The target is nucleoid-associated protein UU088 from Ureaplasma, or possibly one domain of it. Its site is a mostly helical surface, rich in acidic side chains, with adjoining loops and strands.

Target sequence: MDFQKLAQELKKMQNTLSKKQKEFEEKVFDFDYKGYVLVKIKGDLNIEAIEIKTEIVDPEDKETLQDILRAAINEAISITCKERDAIMNATIPKGTGLF

Starting binder, an antibody Fv: VH: EVQLVESGGGLVQPGGSLRLSCAASGFTSPPLFAHWVRQAPGKGLEWVASILIVVDKKYYADSVKGRFTISADTSKNTAYLQMNSLRAEDTAVYYCARSYRFGKMEYWGQGTLVTVSS VL: DIQMTQSPSSLSASVGDRVTITCRASQSIDSRLAWYQQKPGKAPKLLIYSASNLQSGVPSRFSGSRSGTDFTLTISSLQPEDFATYYCQQYVSRPLTFGQGTKVEIK

At the site, target Asp58, Glu60, Asp61, Glu63 and Asp67 supply negative charge, while Tyr33, Tyr36, Ile68 and Ala71 offer nonpolar surface. Binder residues are marked HC (heavy chain) or LC (light chain) and numbered sequentially along each chain; unmarked residues belong to the target. Every complex here is modelled, so structures and outcomes are predictions rather than measurements.

## Mutant 1: HC L52P

Q: What does HC L52P do in CDR-H2?

A: Computed binding goes down, and the starting design remains the parent sequence. HC Leu52 rests against Thr64, which proline hardly reaches. Packing against Tyr33 and Tyr36 and a backbone hydrogen bond to Asp61 are also lost elsewhere, though HC Tyr59 gains a hydrogen bond to Glu63. Proline may distort the loop's footing.

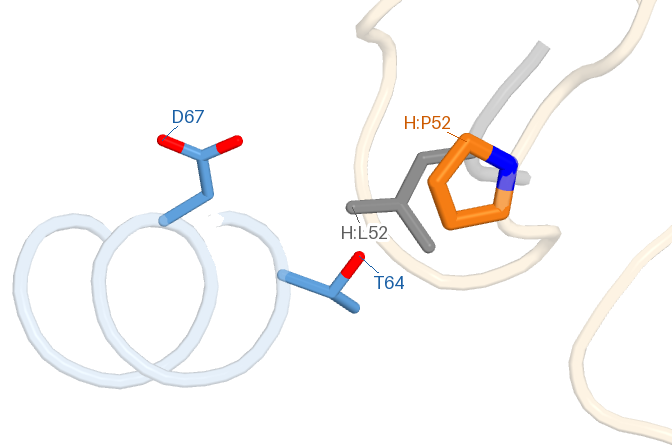
HC L52P beside Thr64 and Asp67, with the old side chain gray, the new one orange and target residues blue. The close-ups each come from a single predicted structure, whose polar contacts are dashed; only those that persist from model to model count as bonds in the text.

## Mutant 2: HC R101G

Q: How does removing a CDR-H3 side chain with HC R101G fare?

A: Computed binding holds about level, and the swap is not kept. Arginine lies against Asp58 and forms a salt bridge with it, whereas glycine only grazes Asp58 and Asp61. HC Lys57 also loses its bridge to Glu63. These charge pairs may barely repay the cost of shedding water.

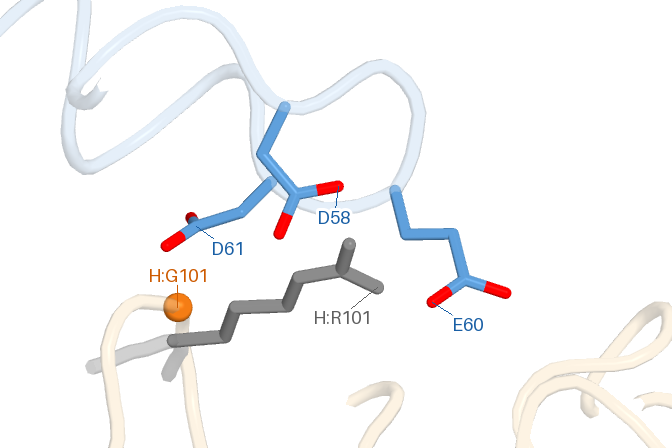
HC R101G with target Asp58, Glu60 and Asp61.

## Mutant 3: HC Y59R

Q: What follows when HC Y59R adds positive charge to CDR-H2?

A: There is little change in computed binding, so the parent sequence stands. Tyrosine only brushes Glu63 and Asp67, while arginine forms a salt bridge with Glu63. That glutamate already pairs with HC Lys57 and LC Arg94, so another partner may add little.

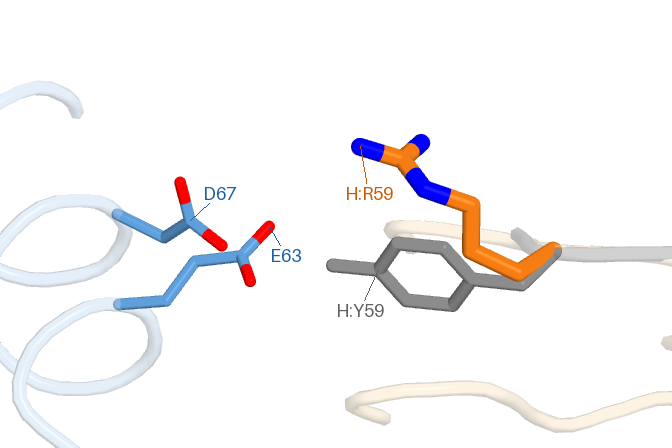
HC Y59R near target Glu63 and Asp67.

## Mutant 4: HC S29A/L32T/Y59H

Q: How does HC S29A/L32T/Y59H, spanning CDR-H1 and CDR-H2, compare with the parent sequence?

A: Computed binding goes down sharply, and the swaps are dropped. In the parent sequence, HC Leu32 leans on Tyr36, HC Ser29 skims Glu55, and HC Tyr59 skims Glu63 and Asp67. The mutant cannot be placed reliably on the target, so contacts cannot explain the loss or single out a swap.

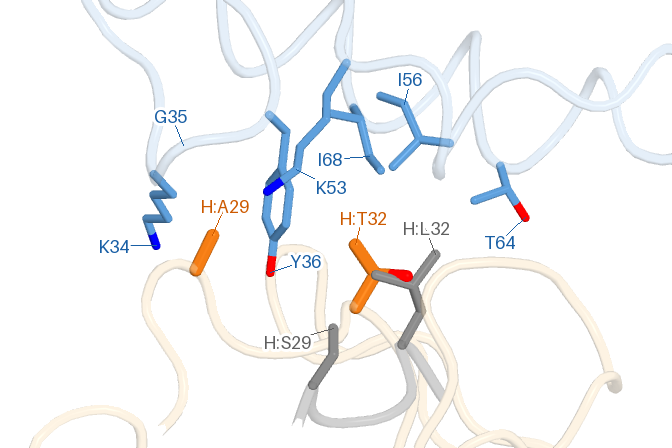
HC S29A/L32T with target residues including Lys34, Tyr36 and Ile56.

## Mutant 5: LC Y91R

Q: What happens when LC Y91R puts arginine in CDR-L3?

A: Computed binding goes up, and this mutant becomes the parent sequence. Tyrosine's hydrogen bond to Glu60 gives way to salt bridges with Asp58 and Glu60, suggesting that a long cation suits this acidic loop. LC Arg94 gains a bridge to Asp61, and HC Tyr59 a hydrogen bond to Glu63. Meanwhile, CDR-H3 gives up its bridge to Asp58 and its hydrogen bond to Asp61.

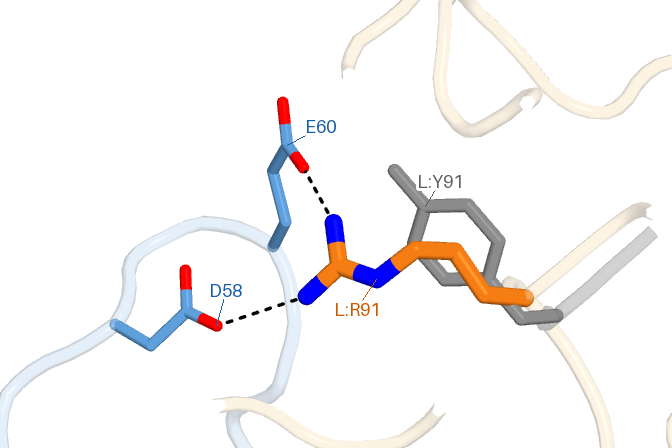
LC Y91R with target Asp58 and Glu60.

## Mutant 6: HC L32F

Q: What does an aromatic ring in CDR-H1, from HC L32F, bring?

A: Computed binding goes down, so leucine stays. Phenylalanine keeps the Tyr36 contact and adds Ile56. However, LC Arg91 loses its bridge to Asp58 and CDR-H2 loses contacts with Glu63 and Asp67, even as CDR-H3 gains polar contacts. The larger ring may shift the binder unfavorably.

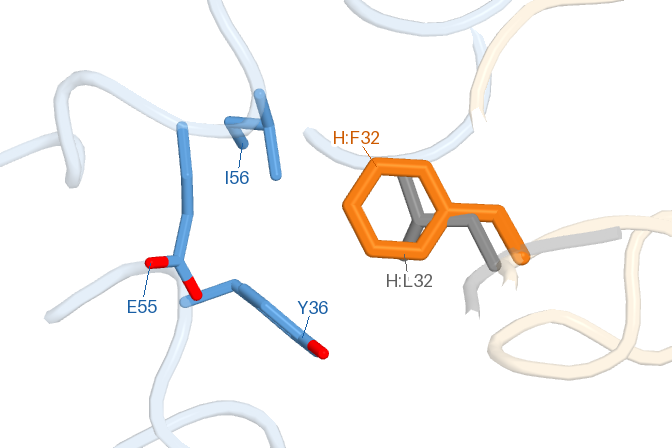
HC L32F beside target Tyr36, Glu55 and Ile56.

## Mutant 7: LC S50P

Q: How does CDR-L2 respond to LC S50P?

A: Computed binding is essentially unchanged, and serine is retained. Proline loses serine's hydrogen bond to Glu60 and makes no lasting contact. Glu60 also trades its salt bridge with LC Arg91 for one with LC Arg32, which may compensate.

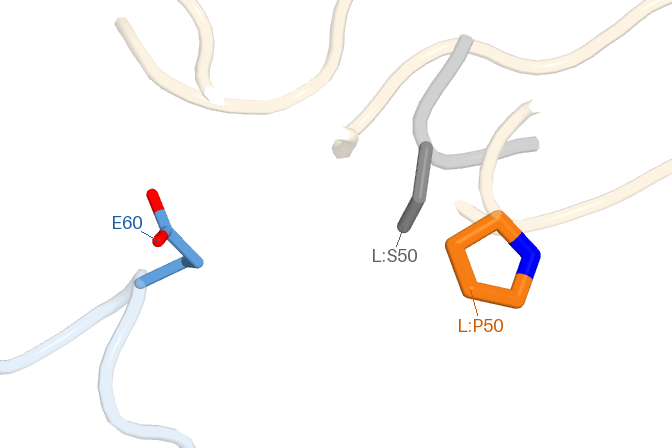
LC S50P and target Glu60.

## Mutant 8: HC P30W/V54W, LC R91T

Q: What comes of combining HC P30W/V54W with LC R91T?

A: Computed binding goes down steeply, and the parent sequence stands. In CDR-H1, HC Trp30 gains a backbone hydrogen bond to Tyr36, which proline only grazed. In CDR-H2, HC Trp54 lies against Tyr33 and Lys34 but loses valine's backbone hydrogen bonds to them and its packing with Tyr36 and Ile68. LC Thr91 forfeits the bridges to Asp58 and Glu60. Both added bulk and lost charge could contribute.

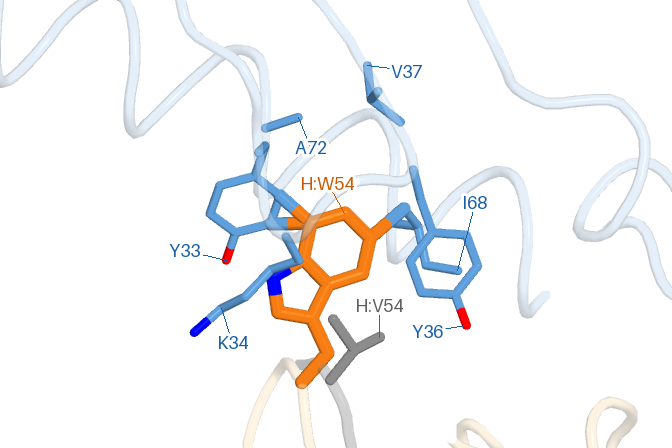
HC V54W among target residues including Tyr33, Lys34, Tyr36 and Ile68.

## Mutant 9: HC V54I

Q: What is the effect of HC V54I alone?

A: Computed binding stays about the same, and the swap is not adopted. Isoleucine preserves the backbone hydrogen bonds to Tyr33 and Lys34 and still nestles against Tyr36 and Ile68. Packing with Lys34 fades, as does that of HC Val55 with Asp67. The extra carbon appears to be tolerated.

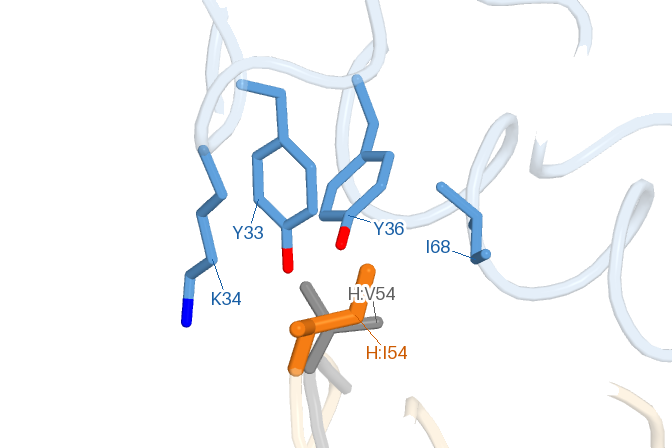
HC V54I with target Tyr33, Lys34, Tyr36 and Ile68.

## Mutant 10: HC V55I

Q: And the same swap next door, HC V55I?

A: Again computed binding barely moves, so valine stays. Isoleucine keeps contact with Tyr33, Asp67 and Ile68 but not Ala71. Elsewhere, HC Leu52 reaches Ile68 and HC Arg101 bridges to Asp58, while HC Tyr59 loses its hydrogen bond. These changes seem to balance.

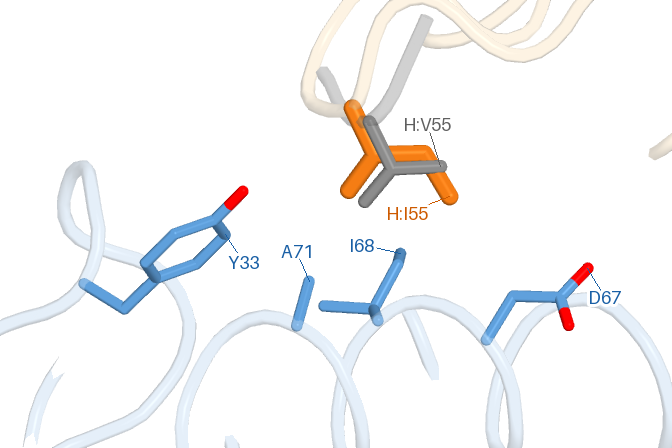
HC V55I with target Tyr33, Asp67, Ile68 and Ala71.

## Mutant 11: HC V55I/F102K, LC R91Y

Q: Where does HC V55I/F102K, together with the reversion LC R91Y, lead?

A: Computed binding remains about level, and none of the swaps is carried forward. LC Tyr91 loses arginine's salt bridges, while HC Ile55 packs much as valine does. In CDR-H3, where phenylalanine only brushed Asp61, HC Lys102 makes a backbone hydrogen bond to it and bridges to Glu63. These gains may offset the reversion, though the mutant does not separate their effects.

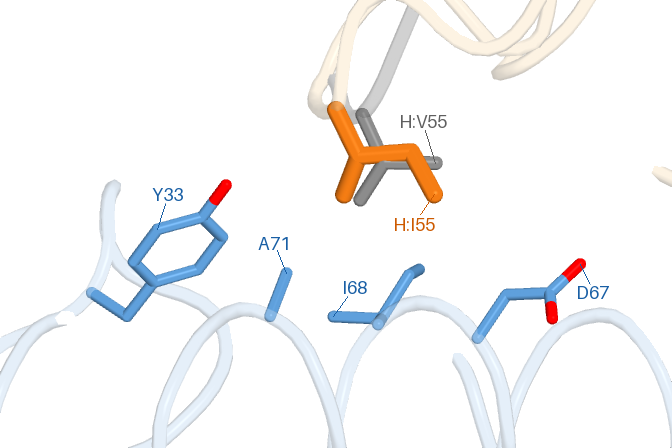
HC V55I beside target Tyr33, Asp67, Ile68 and Ala71.

## Mutant 12: LC R32S

Q: What happens when LC R32S takes a positive charge out of CDR-L1?

A: Computed binding goes up, giving a new parent sequence. Arginine lies against Glu60 and hydrogen bonds to its backbone without forming a salt bridge. Serine hydrogen bonds to Glu60 too, and HC Arg101 gains a bond to the Val57 backbone. A small polar group may fit here with less crowding.

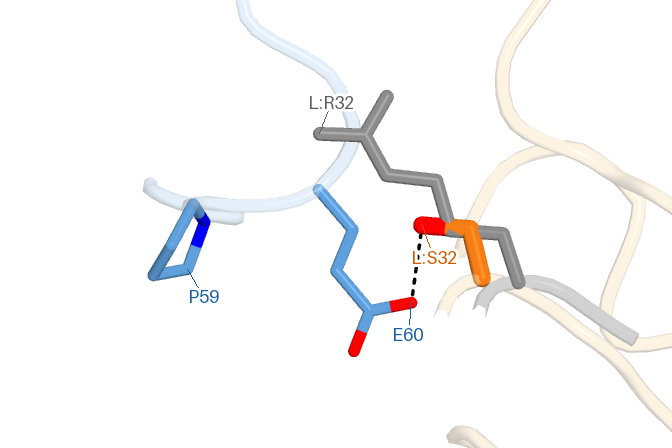
LC R32S near target Pro59 and Glu60.

## Mutant 13: LC R94M

Q: How does removing a CDR-L3 charge with LC R94M turn out?

A: Computed binding goes down by a large margin, so arginine stays. LC Arg94 bridges to Asp61 and Glu63 and hydrogen bonds to Thr64. Methionine, long but uncharged, holds no stable contact, and HC Tyr59 loses its bond to Glu63. Length alone appears insufficient here.

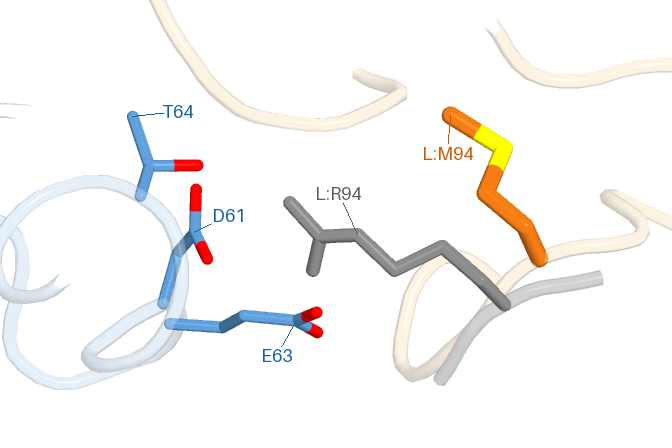
LC R94M with target Asp61, Glu63 and Thr64.

## Mutant 14: HC V54I/K104R, LC V92K

Q: What results from HC V54I/K104R combined with LC V92K?

A: Computed binding goes up, and all three swaps enter the parent sequence. HC Ile54 keeps valine's contacts. HC Arg104 in CDR-H3 just reaches Glu60, where lysine had no lasting contact, and LC Lys92 in CDR-L3 loses valine's faint touch on Glu60. These contacts do not explain the gain. Extra positive charge near an acidic surface may help, but no swap can be credited alone.

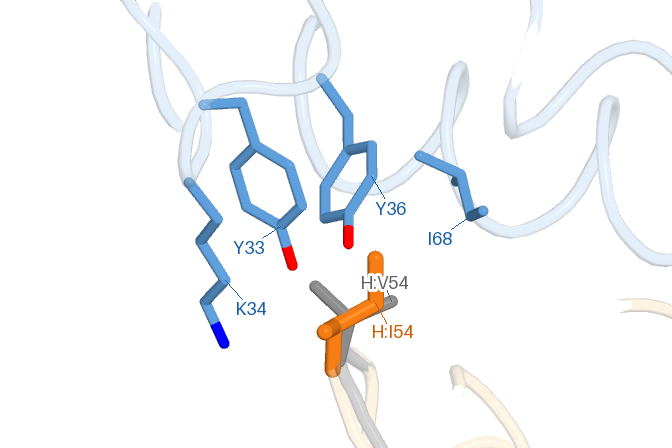
HC V54I among target Tyr33, Lys34, Tyr36 and Ile68.

## Mutant 15: LC R94K

Q: What does exchanging one cation for another in LC R94K do?

A: Computed binding holds roughly steady, and the parent sequence keeps arginine. Lysine retains the Glu63 salt bridge but not the links to Asp61 and Thr64. Set beside the methionine result, this suggests that positive charge near Glu63 is what matters most here.

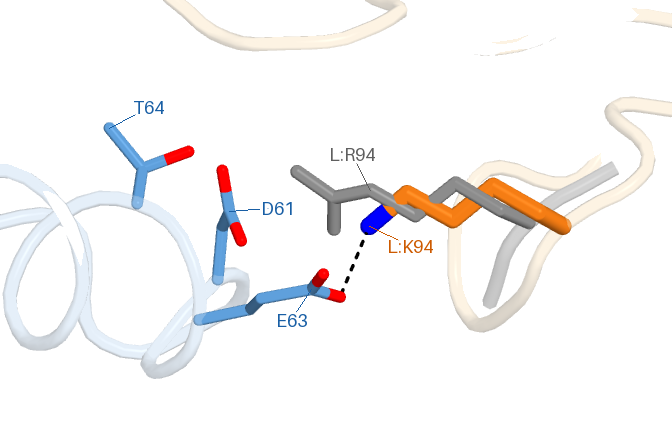
LC R94K beside target Asp61, Glu63 and Thr64.

## Mutant 16: HC F33Y/V55Y, LC S32Y

Q: How do the tyrosines of HC F33Y/V55Y and LC S32Y fare?

A: Computed binding goes down heavily, and the swaps are discarded. In the parent sequence, HC Phe33 meets Thr64, HC Val55 sits against Tyr33 and Ile68, and LC Ser32 bonds to Glu60. The mutant yields no trustworthy arrangement on the target. Crowding where small residues stood is plausible, but the cause is unresolved.

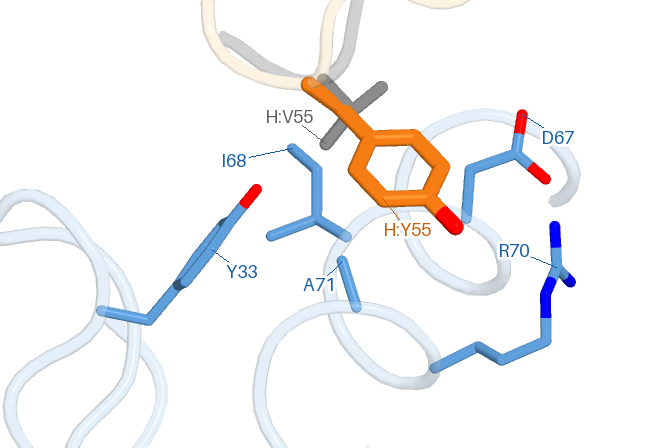
HC V55Y with target Tyr33, Asp67, Ile68, Arg70 and Ala71.

## What this target wants

The best design is mutant 14, carrying HC V54I/K104R and LC R32S/Y91R/V92K. Its computed binding is far above that of the start, and its interface is modelled with confidence.

Final sequence: VH: EVQLVESGGGLVQPGGSLRLSCAASGFTSPPLFAHWVRQAPGKGLEWVASILIIVDKKYYADSVKGRFTISADTSKNTAYLQMNSLRAEDTAVYYCARSYRFGRMEYWGQGTLVTVSS VL: DIQMTQSPSSLSASVGDRVTITCRASQSIDSSLAWYQQKPGKAPKLLIYSASNLQSGVPSRFSGSRSGTDFTLTISSLQPEDFATYYCQQRKSRPLTFGQGTKVEIK

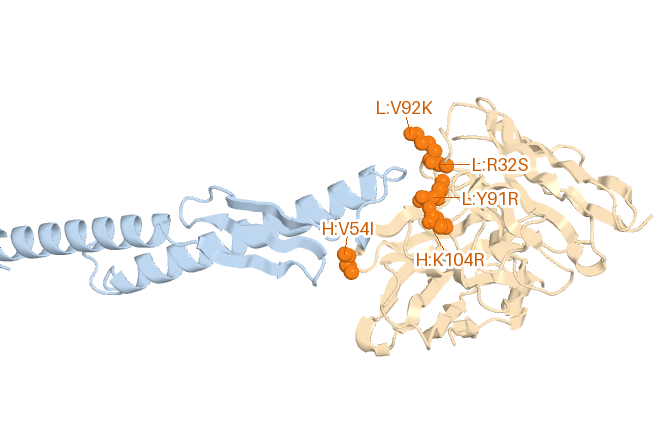
The final complex, with the target pale blue, the binder pale orange and side chains that differ from the start as orange spheres.

The predictions favor well-placed cations against the acidic stretch: arginine or lysine at LC 94 for Glu63, and arginine at LC 91 for Asp58 and Glu60, although other swaps can apparently offset losing the latter. Charge does not help everywhere. It adds little at HC 59, is dispensable at HC 101, and does worse than a small, polar serine at LC 32. HC Lys57 pairs with Glu63 and Asp67, but is never varied.

For packing, the predictions favor moderate aliphatic side chains: leucine at HC 32 against Tyr36, leucine at HC 52 against Thr64, and valine or isoleucine at HC 54 and HC 55 around Ile68, with the backbone hydrogen bonds from HC 54 to Tyr33 and Lys34 intact. They argue against proline at HC 52, phenylalanine at HC 32 and loss of charge at LC 94. Large aromatics at HC 54 and HC 55 also look risky, though that evidence comes only from combined swaps.